Q: The target is a cupin domain-containing protein from Aliamphritea: MAIFKMAGVQRAVTEALDDWGDTPVPEDGPASKLRGLAQTFDDDRVEVGVWEASPGRWRRQIEQAEMCYFLAGHCSYTDEAGVTTDIRAGDLLYFPANSLGIWEIHQPSRKVFIVHQ

The starting nanobody, numbered sequentially along its chain, is: QVQLVESGGGLVQAGGSLRLSCAVSGRTLGLYLGGWFRQAPGKEREFVAGISLFFGTTYVADSAKGRFTISRDNAKNSVYLQMDSLKPEDTALYYCAAGRSYKASGVIDEEFYDYWGQGTQVTVSS

Computed backbone of the complex, before any changes:
């Protein structure tokens, strides 16, 4: 089993990230444009990647537990209980499996993430 | 190793309804496209309805708009096709499919689907 390296994730290497498309607009404002790069390992039990999102707001269920670290930007996630987590560059987050809420991207934001099934 | 199993097909009178189910098993992490395609005898397989699981958006082919609804049950790893107001021209072998693409516009494009079921027959009699 070889080590995987994704070099340069902190820099905005726009040409290296795949176009993931626009988020659905929940009721107002612009759709976020998402770009990213991700790969699965361990017989599709682990997903590792980076994504970046432009300002926008959408409903997102995080189905599998996810750890992520934000490299840049400012966003927030408001859970079903109405609790808003403010997120900035340098923050590490853990989302329990089946977290449901609303992402709001206030400034262009980039994160690295790992998801384990 | 991902497996898809369709169910819910059968014989129904025109104007009737059927609900197709697609149970997805195995390693599902990274599967962001779910779709239904159909193939009538002597015709090419065509898109019916699909969902981008990453974005939560749904798409329905023009021939099925207003009549078919796609949905999913996350807890059961299942995708459903509710088929109402069925017509004889809906008679076909219906396949469910899943793909790893994050791109929502790929939901209508067969080439973005990596895994396919064996199909379930829907027959609509006049």
């Amino acid at each position: 089993m070889a080590i995987f390296k994704m070099a340069g994730v902190q820099r905005a290497v726009t040409e290296a990230l795949d176009d993931w498309g626009d988020t659905p607009v929940p009721e107002d404002g612009p759709a976020s444009k998402l770009r990213g790069l991700a790969q699965t390992f361990d017989d599709d039990r682990v997903e590792v990647g980076v994504w970046e999102a432009s300002p926008g707001r959408w409903r997102r269920q995080i189905e599998q537990a996810e750890m992520c670290y934000f490299l840049a930007g400012h966003c927030s996630y408001t859970d079903e209980a109405g609790v808003t987590t403010d997120i900035r560059a340098g923050d590490l987050l853990y989302f329990p499996a089946n977290s449901l809420g609303i992402w709001e991207i206030h400034q262009p934001s980039r994160k690295v993430f790992i998801v384990h099934q | 190793q991902v497996q898809l199993v369709e169910s819910g097909g059968g014989l129904v009178q025109a104007g009737g309804s059927l609900r197709l189910s697609c149970a997805v098993s195995g390693r599902t992490l990274g599967l962001y496209l779910g779709g239904w395609f159909r193939q009538a005898p002597g015709k090419e397989r065509e898109f019916v309805a699909g969902i981008s699981l990453f974005f939560g958006t749904t798409y329905v082919a023009d021939s099925a708009k207003g009549r078919f609804t796609i949905s999913r049950d996350n807890a059961k790893n299942s995708v459903y096709l509710q088929m109402d107001s069925l017509k004889p021209e809906d008679t076909a072998l219906y396949y469910c499919a899943a793909g790893r693409s994050y791109k929502a516009s790929g939901v209508i494009d067969e080439e973005f689907y990596d895994y396919w079921g064996q199909g379930t027959q829907v027959t609509v009699s006049s």

A: Every structure and outcome here comes from computational prediction, and none is measured.

Q: The starting nanobody is our first template. Its CDR2 residue Phe55 lies against the target's Trp20, Asp22, Thr23, Pro24 and Leu34. Does Phe55Asn sacrifice predicted binding strength?

A: Yes, predicted strength drops, and no reliable pose emerges. A small polar amide probably covers this partly hydrophobic patch poorly.

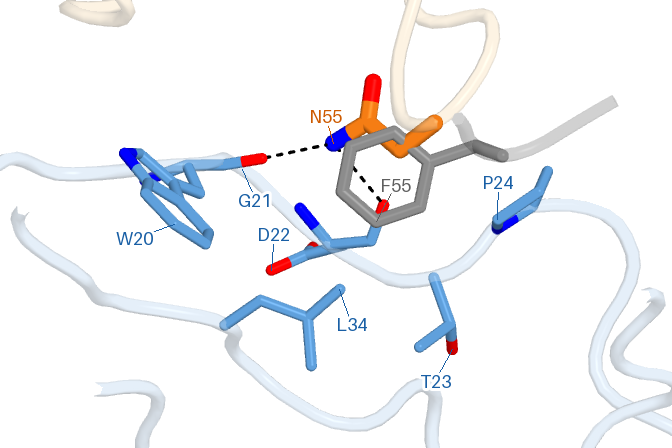
Phe55Asn beside target Trp20, Pro24 and Leu34, with the old side chain gray, the new one orange and target residues blue. These views use one predicted model apiece and draw its polar contacts as dashes; some don't hold up in repeat predictions, and the text doesn't count them.

Q: Tyr32 in CDR1 and Tyr102 in CDR3 hydrogen-bond to target Glu47. Tyr102 also touches target Trp20 and Ala38, while Phe54 in CDR2 meets target Trp20, Leu34 and Arg60. Is Tyr32Leu/Phe54Ile/Tyr102Trp expected to keep, gain or lose binding?

A: It is likely to lose binding, and its placement is uncertain. Removing both hydroxyls that serve Glu47 may matter, though the substitutions cannot be separated.

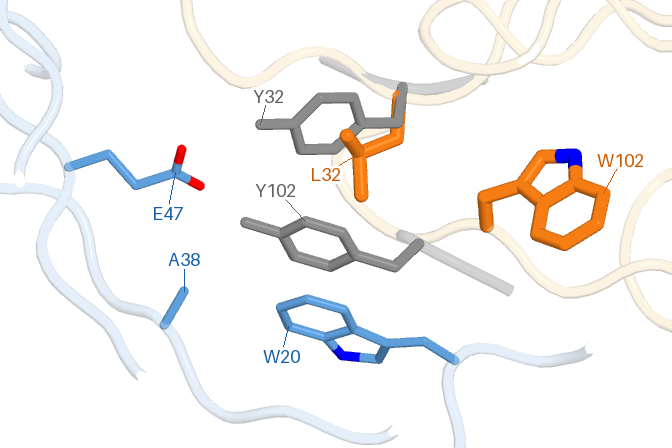
Tyr102Trp and Tyr32Leu overlaid on the template's pose, with target Trp20, Ala38 and Glu47.

Q: In CDR1, Arg27 rests against target Asp43, Asp44 and Arg45, and Gly30 grazes target Glu47. What happens to binding with Arg27Thr/Gly30Leu/Phe55Tyr?

A: Predicted binding decreases, without a dependable pose. Losing a positive charge beside the aspartates could contribute, as could added bulk at 30 or 55.

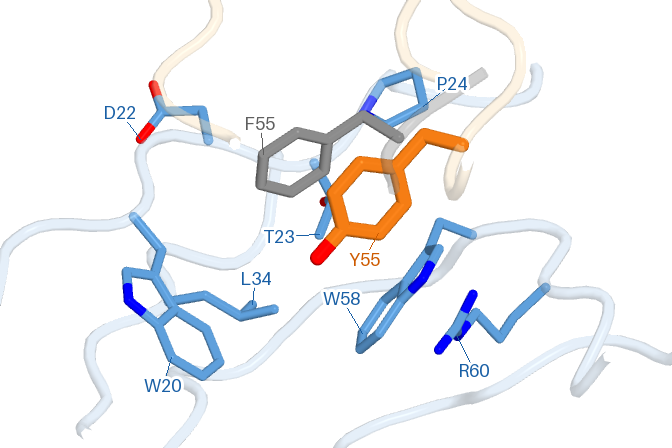
Phe55Tyr overlaid on the template's pose, with target Trp20, Pro24 and Leu34.

Q: Does Tyr102Phe alone, removing a hydroxyl that bonds to target Glu47, sacrifice strength?

A: Yes, predicted strength is sacrificed, and the docking becomes unclear. Since the ring remains, this suggests that position 102 needs to donate a hydrogen bond to Glu47.

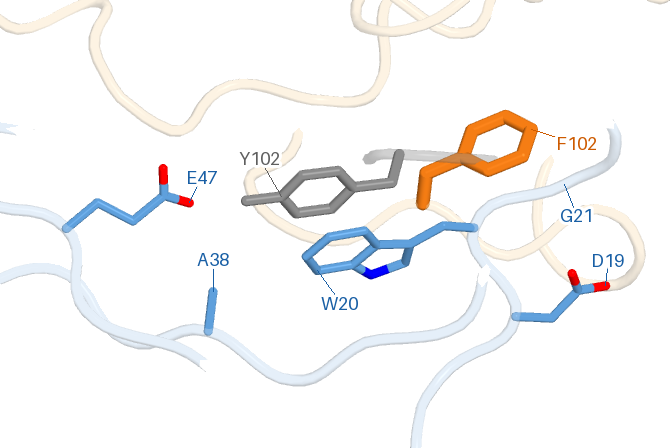
Tyr102Phe with target Trp20, Ala38 and Glu47.

Q: Back at Phe55, on the target's Trp20-to-Pro24 stretch and Leu34, is Phe55Leu expected to keep, gain or lose binding?

A: It is likely to gain a great deal, and becomes the template. Leu55 contacts target Gly21 and Leu34. In CDR3, Ala104 gains a backbone-to-backbone hydrogen bond with target Trp20, while Arg100 and Tyr102 settle against target Asp44 and Glu47, respectively. A smaller side chain that stays hydrophobic may let the loops seat better.

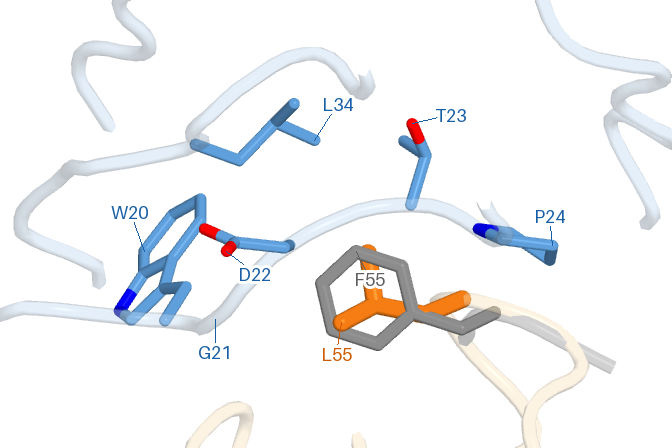
Phe55Leu with target Trp20, Gly21, Pro24 and Leu34.

Q: Gly26 in CDR1 brushes target Gln117, Tyr32 bonds to target Glu47, and Phe54 sits among target Trp20, Leu34, Trp51 and Arg60. What happens with Gly26Ser/Tyr32Glu/Phe54Tyr?

A: Predicted binding decreases sharply, leaving no trustworthy pose. Glu32 would face the like charge of Glu47, a plausible but unisolated cause.

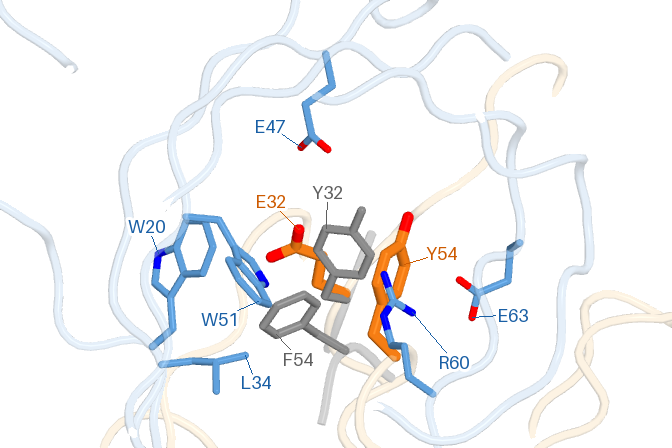
Phe54Tyr and Tyr32Glu overlaid on the template's pose, with target Trp20, Glu47, Trp51 and Arg60.

Q: Leu29 in CDR1 nestles against target Arg45, Val46, Glu47, Val115 and Gln117, and its backbone bonds to Gln117. Does Leu29Val sacrifice strength?

A: Yes, heavily, in the prediction, and the pose is unresolved. The shorter, beta-branched valine may fit this site poorly as this template sits.

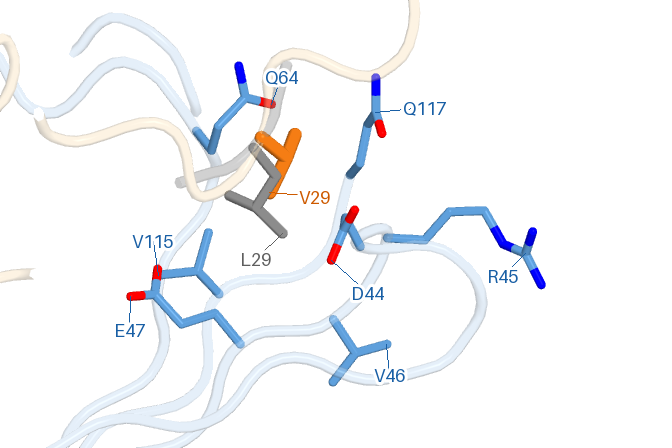
Leu29Val with target Arg45, Val46, Glu47, Val115 and Gln117.

Q: Gly30 skims target Glu47, and Tyr32 and Tyr102 both bond to it. Should Gly30Thr/Tyr32Trp/Tyr102Phe keep, gain or lose binding?

A: It is likely to lose much of it, with no convincing pose. Tyr102Phe was already unfavorable alone, so the other substitutions need not be responsible.

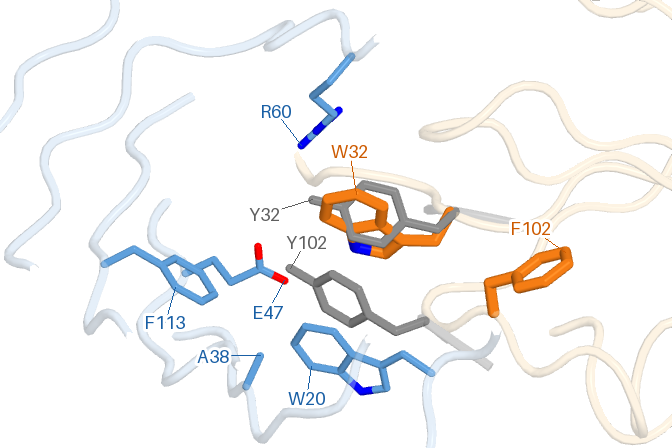
Tyr102Phe and Tyr32Trp overlaid on the template's pose, with target Trp20, Ala38 and Glu47.

Q: What happens with just Tyr32Phe, which removes that residue's hydrogen bond to target Glu47?

A: Predicted binding falls steeply, and placement is uncertain. This template appears to depend on the Tyr32 hydroxyl as a partner for Glu47.

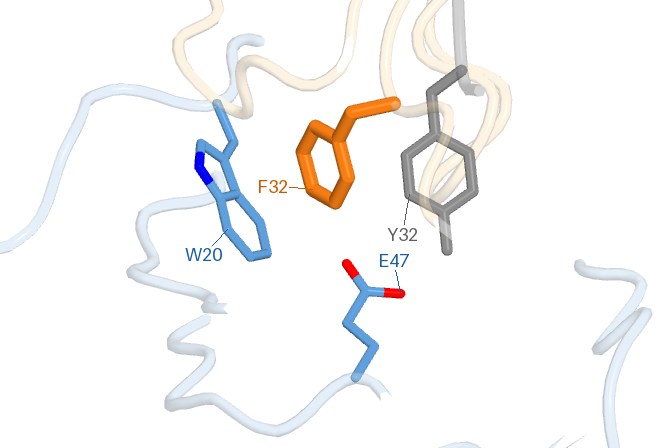
Tyr32Phe with target Trp20 and Glu47.

Q: Phe54 contacts target Trp20, Leu34, Trp51 and Arg60. Does Phe54Leu sacrifice strength?

A: No, predicted strength improves, and this design becomes the template. Leu54 keeps only Trp20 of those partners, but Leu55 now reaches target Trp20 and Thr23, and Tyr32 rests against target Glu47. The binder's Thr57 leaves target Pro24, and framework Asn74 leaves target Glu63. Less bulk may again allow a better fit, despite the lost contacts.

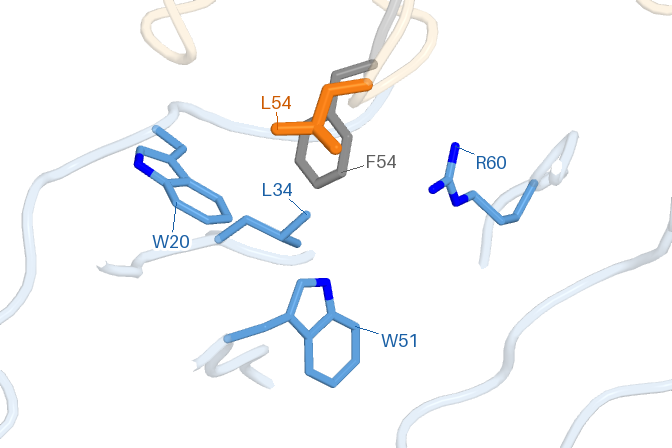
Phe54Leu with target Trp20, Leu34, Trp51 and Arg60.

Q: Leu55 now lies along target Trp20 through Thr23, plus Leu34. Is the reversion Leu55Phe expected to keep, gain or lose binding?

A: A large loss is likely, with no settled pose. Leucine is thus preferred with either neighbor tried at 54, suggesting that the ring is too bulky here.

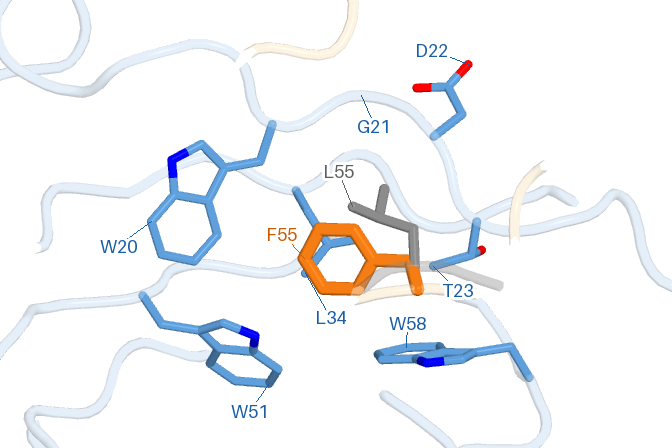
Leu55Phe with target Trp20, Gly21, Thr23 and Leu34.

Q: Arg100 forms a salt bridge with target Asp44. What happens to binding with Arg100Ile?

A: Predicted binding decreases greatly, and the pose is unreliable. Isoleucine cannot pair with a carboxylate, so the missing salt bridge is the likely cause.

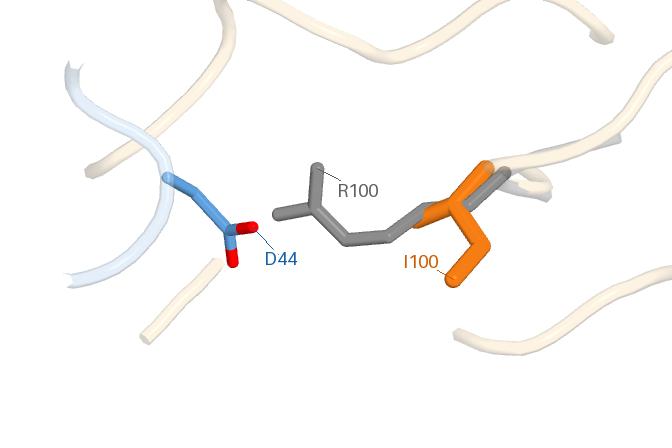
Arg100Ile overlaid on the template's pose, with target Asp44.

Q: Arg27 forms a salt bridge with target Asp43 and bonds to its backbone. It also touches target Asp44 and the like-charged Arg45. Does Arg27Tyr sacrifice strength?

A: Yes, the predicted loss is large, and no clear pose remains. Attraction to the acidic loop seems to outweigh any repulsion from Arg45.

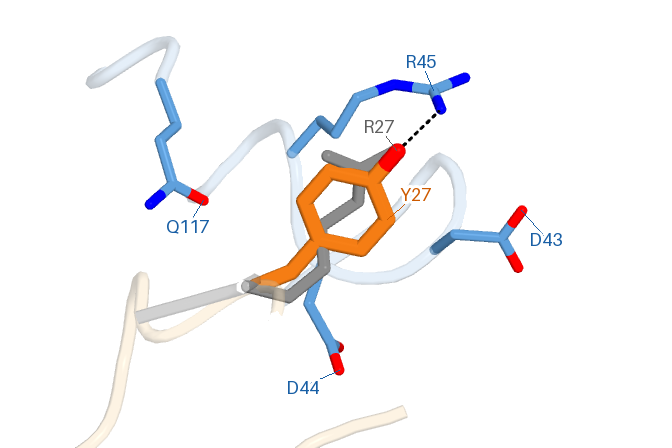
Arg27Tyr with target Asp43, Asp44 and Arg45.

Q: Lys103 in CDR3 makes only glancing contact with target Asp19 and Trp20. Should Lys103Arg keep, gain or lose binding?

A: It is likely to lose substantially, with uncertain docking. The charge is conserved, and such faint contacts do not explain the result.

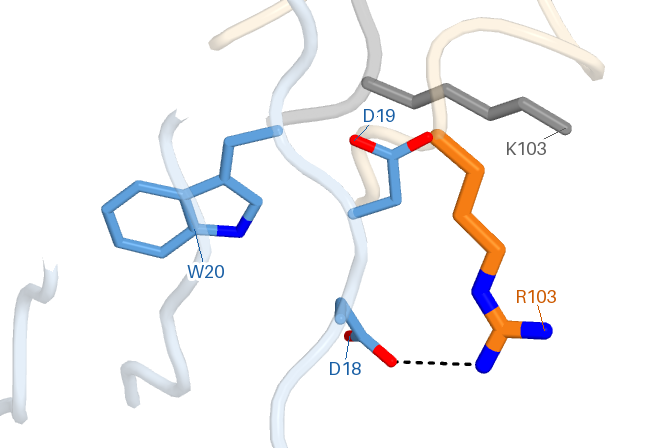
Lys103Arg with target Asp18, Asp19 and Trp20.

Q: Tyr102 lies against target Trp20, Ala38 and Glu47, bonding to the last. What happens with Tyr102Asp?

A: Predicted binding decreases markedly, without a credible pose. Aspartate probably repels Glu47 and is too short to cover Trp20.

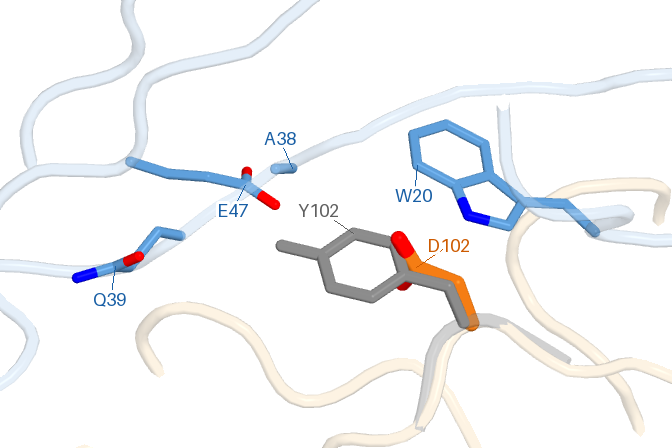
Tyr102Asp overlaid on the template's pose, with target Trp20, Ala38 and Glu47.

Q: The backbones of Gly26 and Ala104 bond to target Gln117 and Trp20, respectively, and Leu53 in CDR2 grazes target Arg60. Does Gly26Phe/Leu53Ile/Ala104Leu sacrifice strength?

A: Yes, much predicted strength is lost, and the pose is in doubt. Larger side chains might disturb those close backbone approaches, but no substitution is isolated.

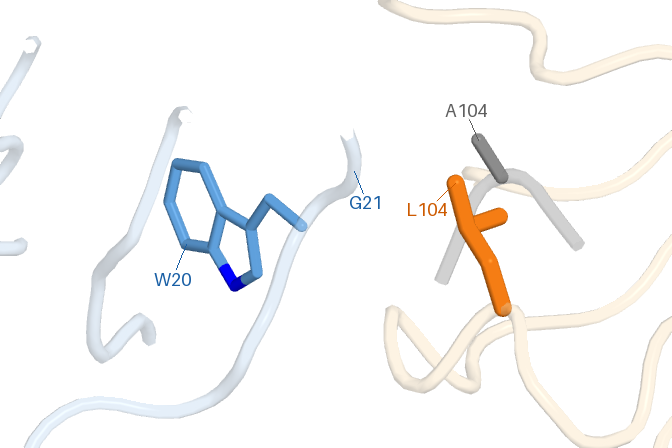
Ala104Leu with target Trp20 and Gly21.

Q: Leu29 contacts target Asp44 through Glu47, Gln64, Val115 and Gln117. Gly56 in CDR2 brushes target Pro24, and Tyr102 spans target Trp20, Ala38 and Glu47. Is Leu29Val/Gly56Asn/Tyr102Arg expected to keep, gain or lose binding?

A: It is likely to gain binding, and becomes the template. Arg102 forms a salt bridge with Glu47 and rests on target Trp20 and Phe113, though near the like-charged target Arg60. Val29 gives up Asp44 and adds target His116, while Asn56 only skims Pro24 and target Arg59. Elsewhere, the binder's Thr28 trades a bond to Gln117 for one to Gln64, Leu54 regains target Leu34, and Thr57 returns to Pro24.

The salt bridge is an appealing explanation, but is not tested separately. Leu29Val alone was strongly unfavorable in an earlier template, so its effect may depend on its companions.

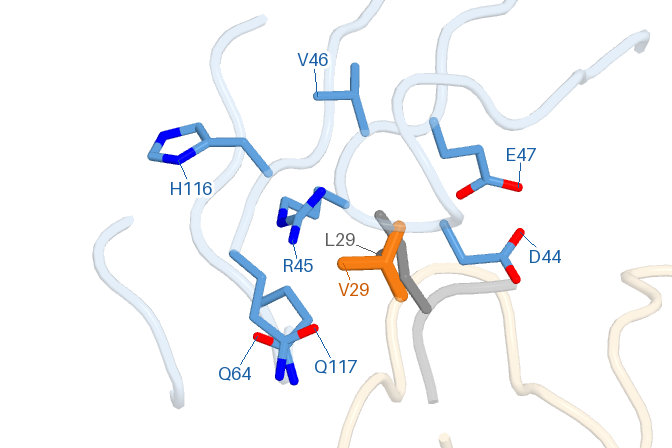
Leu29Val with target Arg45, Val46, Glu47, Gln64, His116 and Gln117.

Q: Tyr32 bonds to target Glu47, Thr57 touches target Pro24, and Lys103 now lies against target Asp18. What happens with Tyr32Phe/Thr57Gly/Lys103Arg?

A: Predicted binding stays about the same, so the template is retained. Phe32 and Gly57 make only faint contacts, while Arg103 forms a salt bridge with Asp18 and the Leu54 backbone bonds to target Trp58. Tyr32Phe and Lys103Arg were each very costly alone in earlier templates. Perhaps Arg102 now satisfies Glu47, or the new contacts offset the losses.

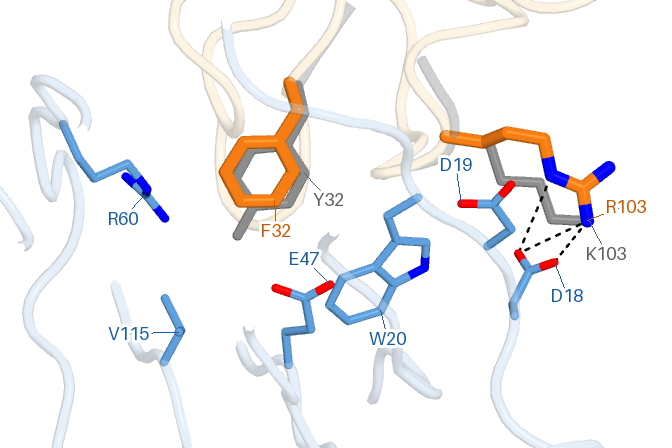
Lys103Arg and Tyr32Phe with target Asp18, Trp20, Glu47 and Arg60.

Q: Which design is best overall?

A: The one carrying Leu29Val/Phe54Leu/Phe55Leu/Gly56Asn/Tyr102Arg. Its modelled interface is confident, and its predicted binding is far better than the starting nanobody's.

Its sequence is: QVQLVESGGGLVQAGGSLRLSCAVSGRTVGLYLGGWFRQAPGKEREFVAGISLLLNTTYVADSAKGRFTISRDNAKNSVYLQMDSLKPEDTALYYCAAGRSRKASGVIDEEFYDYWGQGTQVTVSS

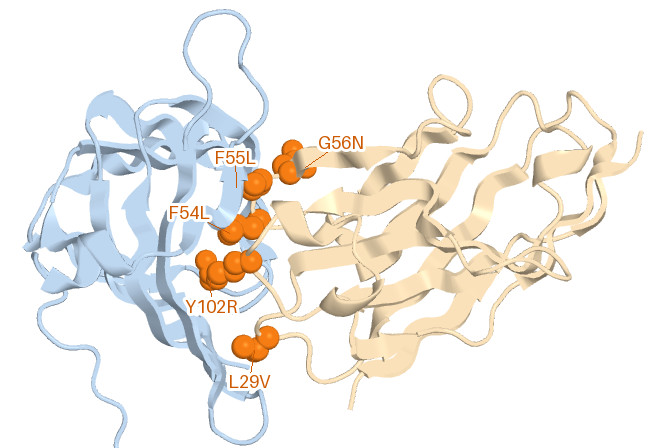
The final complex, with the target pale blue, the binder pale orange and side chains that differ from the start as orange spheres.

Q: What does this target want from a binder?

A: The predictions favor positive charge opposite its acidic residues: binder Arg27 at target Asp43, and Arg100 at target Asp44. Target Glu47 wants hydrogen-bond donors, supplied by Tyr32 and by tyrosine or, in the best combination, arginine at 102, which also covers target Trp20.

Around target Trp20 and Leu34, they favor leucine over phenylalanine at binder positions 54 and 55. Position 29 appears to need an aliphatic side chain against target Val46 and Val115, with valine suitable only in combination. Small residues at 26 and 104 seem prudent, since their backbones bond to the target.

They disfavor acidic side chains facing Glu47, removing its donors without compensation, uncharged replacements at 27 or 100, and an aromatic ring or small polar group at 55. Even conservative substitutions can depend on the surrounding design, so each needs reassessing when the template changes.